# Nanobody mutations at the interface with an S1 motif protein

The target is an S1 motif domain-containing protein from a viral metagenome.

Target sequence: MSLQNVFYPSIIDYIQELFPNEVNAHADINTILLEKVKNSIGDKCSKEGYIKKESIKLIDRSIGKIVSSHFNGNIIFNLKLEVDICNVTEGNIIKCKVAGINKVGIMCEKKPLIIVLSKIYHEHNLEKFESIQIGDIIDVEVICSRFEYNDNEINVVGKLLDI

Starting nanobody, numbered sequentially rather than by an antibody scheme: QVQLVESGGGLVQAGGSLRLSCAASGRSISNYPMAWFRQAPGKEREFVAAVSYTGYTKYADSVKGRFTISRDNAKNTVFLQMNSLKPEDTAVYYCAATTFRPSLRNPEFYEYWGQGTQVTVSS

Backbone model:
């Protein structure tokens, strides 16, 4: 089980709206759509996980449709995108760097993951837990994870891997 | 080293509003993520809202659209504006602070806690 790469490729559908002046700007429509999509969903959480901005590729698009219910004449495109998504689940083992220590635990970083280890979960191994220092690279087992739409990070509760 | 004191709790009718304050002392909160938690009798302490040191906010689903967290670093104070209150909002409300990132929803990762302020919403 490899835990060095927490991203996986996925294909998603996305609806992007353009203003008429954006369509008329003499630029390639695919370039404009891709830049808008990257700014809208890149480096943020979707329903499935965190989307790496630089991974976003436009695979396909619909022809444009004018929004008949609006007075602005905006044009809607249905897009198929290939993206790299990060999400982790209980039992995944993650190698991460210790970024903070306080009286209740340890915080580790592995972008987009913010991983916290509670001292309470380590009372049977407190000597090892307290020996950990900022900058250390440690292996952490995921207890649970949480994110919401548009979050810029994924919160992970973890525990030290007992070897 | 950080002391947190909540105020502004009380009895209010359903549909009413309250504004809770959390005054911090001992250190400036400008670099501290801050949060509100609440605990009803017989229940576990639950996340209500958080604000990062840069101003990003997060809310529990049960309070989105009704509650607003804010911070005033100059006054070293965090606020919780509670609108459209429901009886199920009845709880002791706690202010919390940590040196960890502001997205933490689990109370076990907050270092500093206030003593709490009672909010009672009657029907």
């Amino acid at each position: 089980m490899s835990l060095q790469n927490v991203f996986y490729p996925s294909i998603i559908d996305y609806i992007q709206e353009l203003f008429p002046n954006e369509v008329n700007a003499h630029a390639d429509i695919n370039t404009i759509l891709l830049e808008k999509v990257k700014n809208s969903i890149g480096d943020k959480c979707s329903k499935e996980g965190y989307i790496k901005k630089e991974s976003i590729k436009l695979i396909d698009r619909s022809i444009g449709k004018i929004v008949s219910s609006h007075f602005n004449g905006n044009i809607i495109f249905n897009l198929k995108l290939e993206v790299d998504i990060c999400n982790v689940t209980e039992g995944n083992i993650i190698k991460c760097k210790v970024a903070g220590i306080n009286k209740v635990g340890i915080m580790c970083e592995k972008k987009p993951l913010i991983i916290v280890l509670s001292k309470i979960y380590h009372e049977h191994n407190l000597e090892k837990f307290e020996s950990i220092q900022i900058g250390d690279i440690i292996d952490v087992e995921v207890i649970c994870s949480r994110f919401e739409y548009n979050d810029n990070e994924i919160n992970v509760v973890g525990k030290l891997l007992d070897i | 080293q950080v002391q947190l004191v909540e105020s502004g709790g009380g009895l209010v009718q359903a549909g009413g509003s309250l504004r809770l304050s959390c005054a911090a002392s001992g250190r400036s909160i400008s670099n501290y993520p801050m949060a509100w938690f609440r605990q009803a009798p017989g229940k576990e302490r639950e996340f209500v809202a958080a604000v990062s040191y840069t101003g990003y906010t997060k809310y529990a689903d049960s309070v989105k659209g009704r509650f607003t967290i804010s911070r005033d670093n100059a006054k070293n104070t965090v606020f919780l504006q509670m609108n459209s209150l429901k009886p199920e909002d009845t709880a002791v409300y706690y202010c919390a602070a940590t040196t960890f990132r502001p997205s933490l929803r689990n109370p076990e990762f907050y270092e500093y806690w206030g003593q709490g302020t009672q909010v009672t919403v009657s029907s």

All structures and binding effects here are computed, not measured.

## CDR3 against the target's strands and Asn102

The double mutation p.Phe109Val + p.Glu111Ser seems, in the prediction, to hurt binding badly. In the reference, initially the starting nanobody, CDR3 Phe109 covers target Val116, Leu117, Ser118 and Val157. Binder Glu111 hydrogen-bonds to target Asn102 and rests against Lys103. Both replacements are shorter and may fail to reach these partners, but the mutant has no reliable placement to inspect.

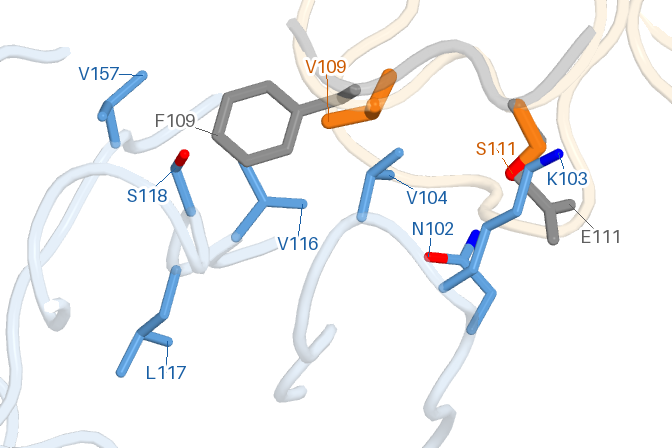
Mutations p.Phe109Val + p.Glu111Ser overlaid on the reference pose near target Asn102, Lys103, Val116 and Val157, with old side chains gray, new ones orange and target residues blue. Here and below, any dashes link polar atoms that lie close in one sampled model; the text counts only contacts that most of the models share.

Calculations indicate that p.Thr99Glu + p.Arg101Leu strongly disfavors complex formation. In the reference, binder Thr99 hydrogen-bonds to target Asn102, while Arg101 only grazes target Met107 and Ile114. The mutant cannot be placed with certainty. Trading a short hydroxyl side chain for a longer acid could disrupt the bond, but either mutation may be responsible.

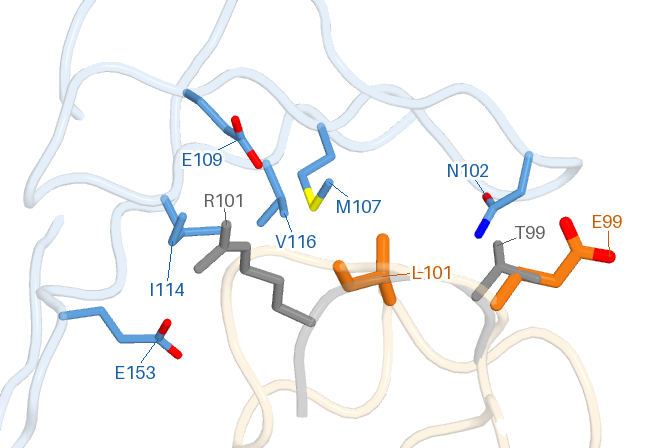
Mutations p.Thr99Glu + p.Arg101Leu on the reference pose, near target Asn102, Met107 and Ile114.

The single mutation p.Phe109Ser yields a binder expected to grip much less firmly than the reference. Small, polar serine probably leaves the hydrophobic patch around target Val116 and Val157 exposed, with nothing else in this loop to cover it. No dependable complex emerges.

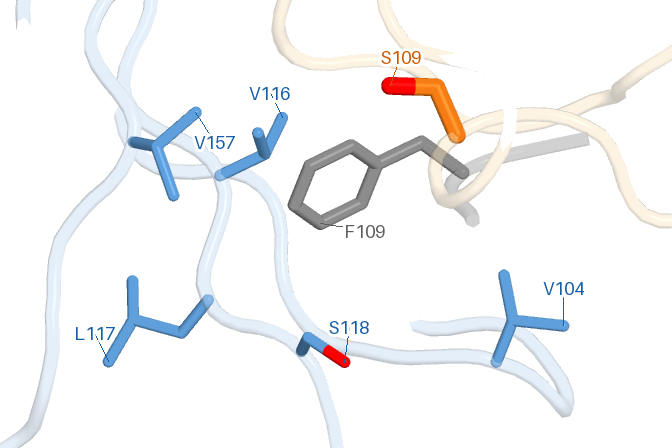
Mutation p.Phe109Ser on the reference pose, beside target Val116, Leu117, Ser118 and Val157.

With p.Arg101Tyr, predicted binding falls steeply. The arginine's faint contact with target Met107 and Ile114 does not explain why the mutant loses a defined position. Its positive charge may matter, since target Glu109 and Glu153 lie nearby.

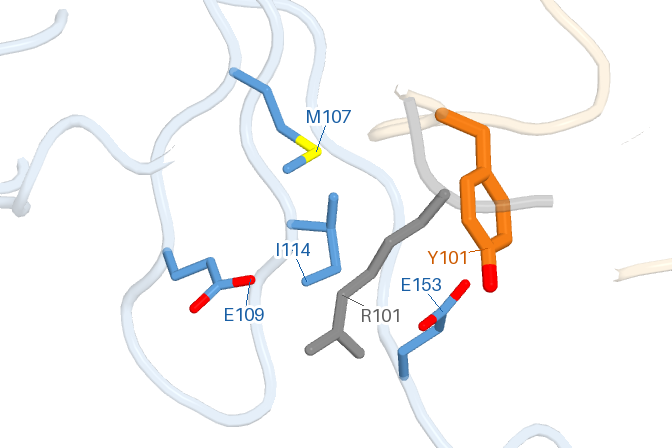
Mutation p.Arg101Tyr on the reference pose, with target Met107, Glu109, Ile114 and Glu153.

The p.Arg105Asn + p.Phe109Trp mutant shows far poorer modelled binding, and its placement is uncertain. Binder Arg105 lies against target Arg146, despite their like charges, and forms a salt bridge with Glu148. Neutral asparagine cannot make that bridge, and tryptophan may be too bulky for the phenylalanine's site by target Val116. The two effects cannot be separated.

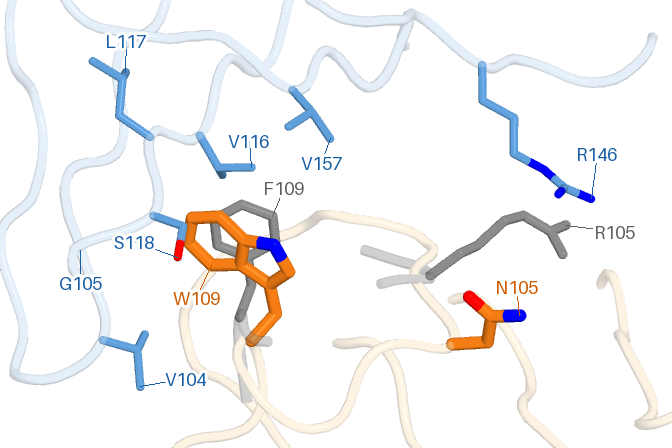
Mutations p.Arg105Asn + p.Phe109Trp near target Val116, Ser118, Arg146 and Val157.

On its own, p.Phe109Val appears very damaging to computed binding, so the earlier mutation of binder Glu111 is not needed for a large loss. Valine is hydrophobic, yet like serine it gives no trustworthy complex. In the starting loop, position 109 seems to need enough reach to span target Val116 and Val157.

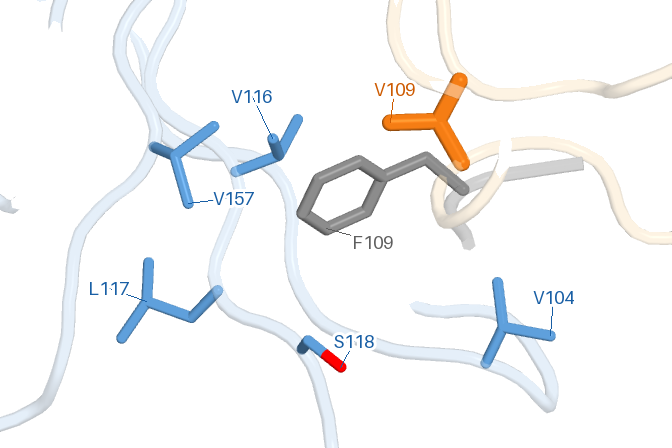
Mutation p.Phe109Val on the reference pose, facing target Val116, Leu117, Ser118 and Val157.

## The surface around target Gly105 and Met107

By calculation, p.Phe100His + p.Arg105His makes complex formation much less favorable. Binder Phe100 nestles against target Ile101, Asn102, Gly105, Ile106, Met107 and Val116. Histidine is smaller and more polar, and at position 105 it is a poor substitute for arginine's salt bridge to target Glu148. Either change could account for the mutant's ill-defined position.

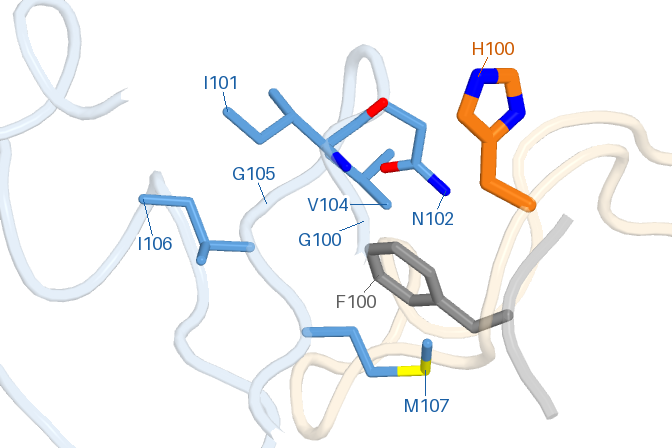
Mutation p.Phe100His on the reference pose, among target Ile101, Asn102, Gly105, Ile106 and Met107.

Introducing p.Phe100Tyr gives a binder predicted to hold the target far more loosely than the reference. Tyrosine adds only a hydroxyl, yet the modelled complex becomes unreliable. The site around target Gly105 and Met107 may offer that group neither room nor a hydrogen-bond partner.

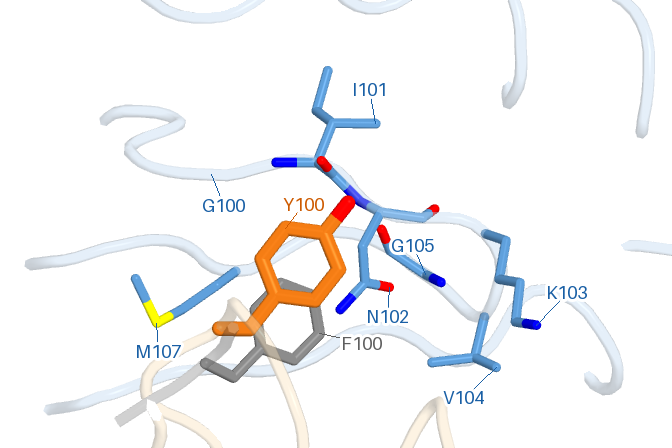
Mutation p.Phe100Tyr on the reference pose, near target Gly100, Asn102, Gly105 and Met107.

For p.Phe100Tyr + p.Arg101Val, expected binding drops sharply. Shortening the binder's arginine, which skims target Met107 and Ile114, does not restore a clear placement. Since the tyrosine causes a large loss alone, this says little about the valine.

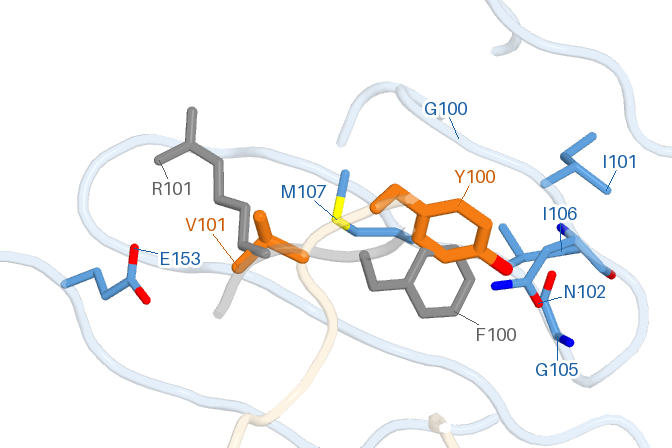
Mutations p.Phe100Tyr + p.Arg101Val on the reference pose, with target Asn102, Gly105, Met107 and Glu153.

The p.Arg101Gly mutant has much weaker predicted binding and no well-defined complex. Glycine adds no bulk, so crowding cannot be a general explanation at this position. Like tyrosine, it removes a positive charge near target Glu109 and Glu153, a plausible common cause even though this reference shows no steady salt bridge there.

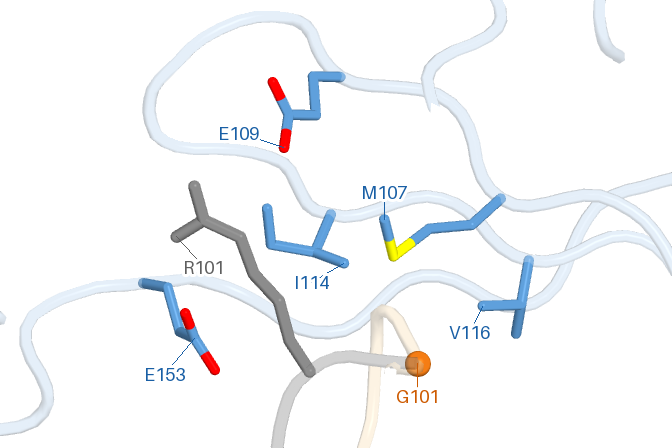
Mutation p.Arg101Gly on the reference pose, near target Met107, Glu109, Ile114 and Glu153.

Combining p.Phe100Ile + p.Phe109Trp seems highly detrimental to modelled binding. Both binder phenylalanines touch target Val116 in the reference, and both replacements remain hydrophobic. Shape may therefore matter, with branched isoleucine or the larger tryptophan fitting poorly, but the mutant's position is too uncertain to tell which.

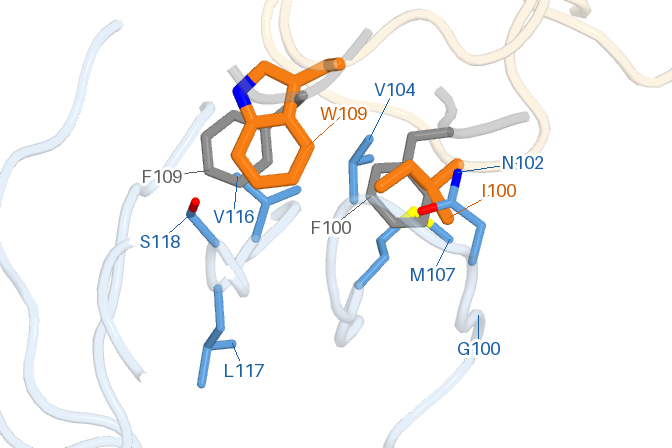
Mutations p.Phe100Ile + p.Phe109Trp near target Asn102, Met107, Val116 and Leu117.

## The middle of CDR3

Calculations indicate that p.Pro102Gly strongly favors complex formation. Binder Pro102 has no persistent target contact, and the glycine only brushes target Ile114, Val116 and Asn155. Elsewhere, binder Lys58 in CDR2 gains a salt bridge with target Glu148, and binder Glu111 gains a hydrogen bond to the backbone of target Lys103. Proline restricts the backbone while glycine frees it, so the loop can probably settle more closely onto the target. This mutant becomes the reference.

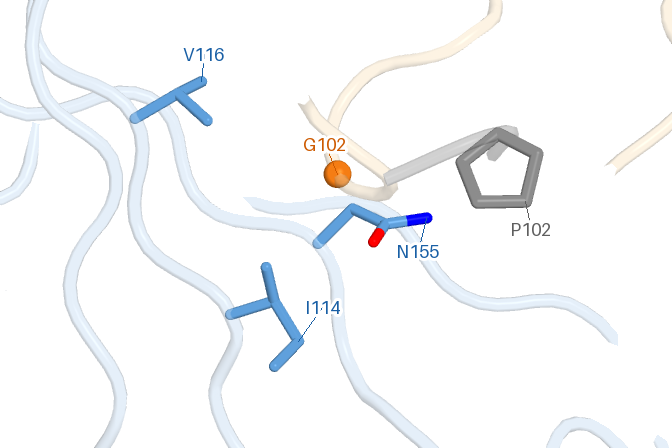
Mutation p.Pro102Gly, with the old binder overlaid on the new pose near target Ile114, Val116 and Asn155.

In this background, p.Arg101Tyr produces a binder with a far weaker predicted grip than the new reference, and no credible placement. Here binder Arg101 forms salt bridges with target Glu109 and Glu153 and lies against Ile114. Tyrosine cannot form those bridges, which supports the inference that charge matters at this position.

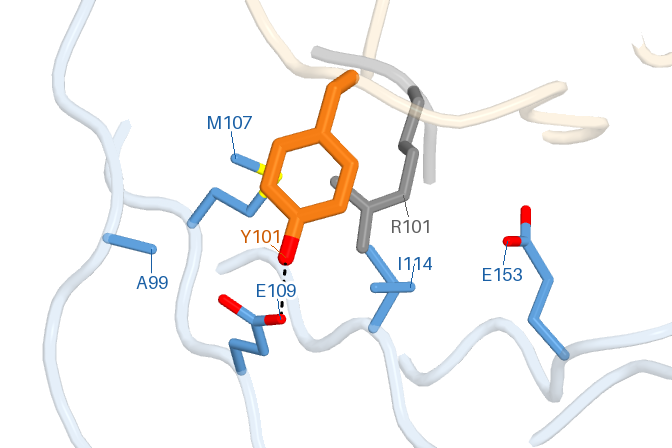
Mutation p.Arg101Tyr beside target Met107, Glu109, Ile114 and Glu153.

With p.Asn106Leu + p.Phe109Ala, predicted binding rises. Binder Asn106 has no lasting contact, whereas leucine fits against target Val116, Arg146, Asn155, Val156 and Val157. Ala109 keeps only the contact with target Val116. Leucine plausibly takes over the hydrophobic patch, which would explain why a small residue at 109 is now tolerated, though neither mutation is tested alone.

The rest of the interface shifts too. Binder Tyr56 meets target Asn152, and binder Arg101 leaves target Ile114. Binder Lys58 swaps its salt bridges with target Glu148 and Asp151 for one with Glu153, while still touching Asp151. Both mutations enter the reference.

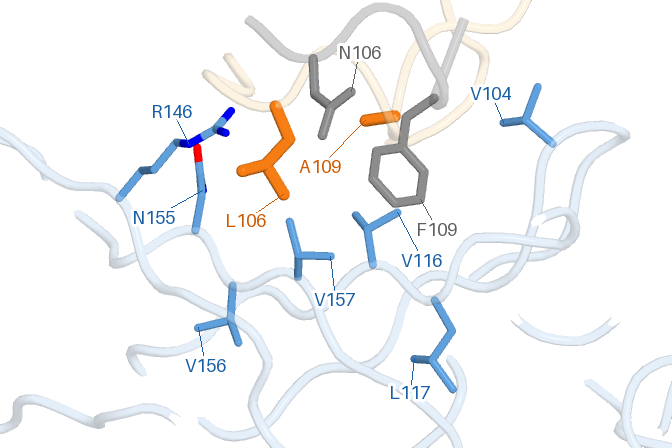
Mutations p.Asn106Leu + p.Phe109Ala with target Val116, Arg146, Asn155, Val156 and Val157.

The p.Pro107Arg mutant shows essentially unchanged computed binding. Neither proline nor arginine engages the target consistently, and a new contact between neighboring binder Glu108 and target Val157 brings no clear benefit. The reference keeps Pro107.

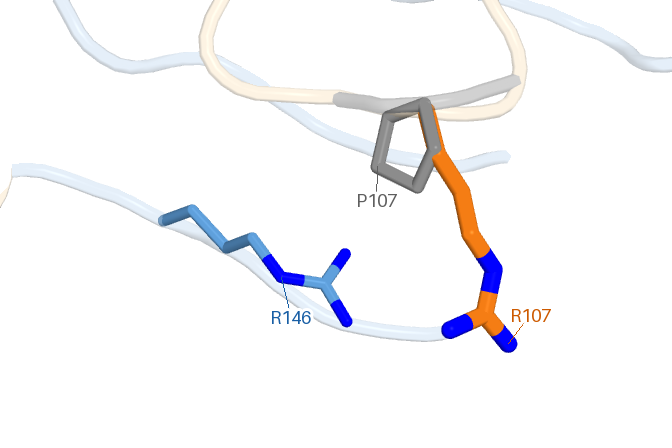
Mutation p.Pro107Arg near target Arg146.

## The target segment from Arg146 to Val157

The pair p.Tyr56Ser + p.Ser103Gly seems to help predicted binding. In CDR2, serine gives up the tyrosine's contact with target Asn152. In CDR3, Ser103 only lightly touches target Glu153 and Asn155, whereas Gly103 makes a backbone hydrogen bond to Glu153, and binder Leu104 adds one to Asn155. Binder Lys58 moves its salt bridge from target Glu153 back to Asp151, losing its snug fit against the latter. Binder Glu108 reaches target Val157, and binder Thr99 loses its bond to target Asn102.

A second glycine may help the backbone line up with the target, but the credit cannot be divided between the mutations. Both are carried into the reference.

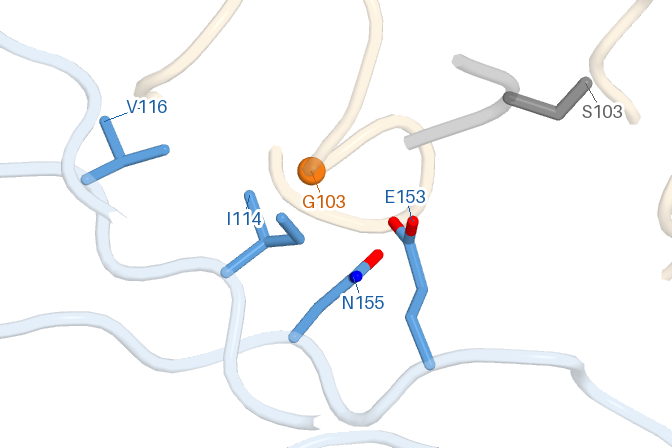
Mutation p.Ser103Gly, with the old binder overlaid on the new pose near target Ile114, Val116, Glu153 and Asn155.

Calculations suggest that p.Arg105Asn + p.Leu106Phe disfavors complex formation. Asn105 hydrogen-bonds to target Arg146 and Asn155, but lacks the arginine's salt bridge to Asp151 and its contact with Glu148. Phe106 extends to target Cys144 and Ser145 while leaving Val116.

Binder Gly103 shifts its backbone bond from target Glu153 to Asn155, and binder Leu104 loses its bond to Asn155. Binder Lys64, in the framework, gains a salt bridge to target Glu148, and binder Glu108 touches target Tyr121. These gains apparently do not offset the losses, though either mutation could be the cause. The reference stays as it is.

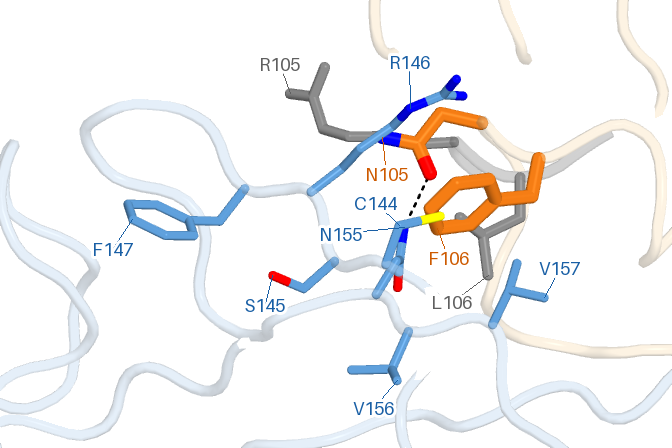
Mutations p.Arg105Asn + p.Leu106Phe with target Cys144, Ser145, Arg146, Asn155 and Val157.

## What the target asks of a binder

The best design carries p.Tyr56Ser + p.Pro102Gly + p.Ser103Gly + p.Asn106Leu + p.Phe109Ala. Its interface is modelled with confidence, and its predicted binding is far better than that of the starting nanobody.

Final sequence: QVQLVESGGGLVQAGGSLRLSCAASGRSISNYPMAWFRQAPGKEREFVAAVSYTGSTKYADSVKGRFTISRDNAKNTVFLQMNSLKPEDTAVYYCAATTFRGGLRLPEAYEYWGQGTQVTVSS

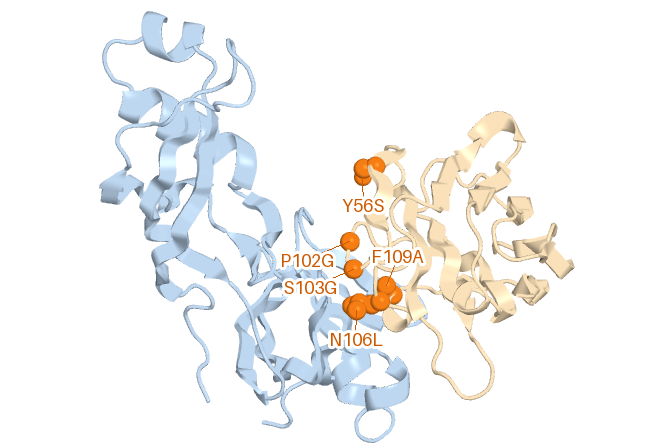
The final complex, with the target pale blue, the binder pale orange and the side chains that differ from the start as orange spheres.

The predictions favor two hydrophobic anchors in CDR3: Phe100 against target Gly105, Met107 and Val116, and Leu106 across target Val116 and Val157. They also favor flexibility between the anchors, most clearly Gly102, with the backbone of Gly103 and Leu104 bonding to target Glu153 and Asn155.

Positive side chains suit the target's acidic loop, where binder Lys58 and Arg105 both pair with Asp151, although Arg105 is never mutated alone. Binder Arg101 also seems worth keeping: every mutant replacing it fares much worse, even though it is not among the final model's main contacts. At the edge of the site, binder Thr98 hydrogen-bonds to target Asn102, and binder Glu111 and Tyr112 rest against target Lys103.

The predictions argue against adding a hydroxyl to binder Phe100, removing the charge at 101, restoring proline at 102, or pairing Asn105 with Phe106. They also discourage shrinking Phe109 unless another side chain, such as Leu106, covers the hydrophobic patch.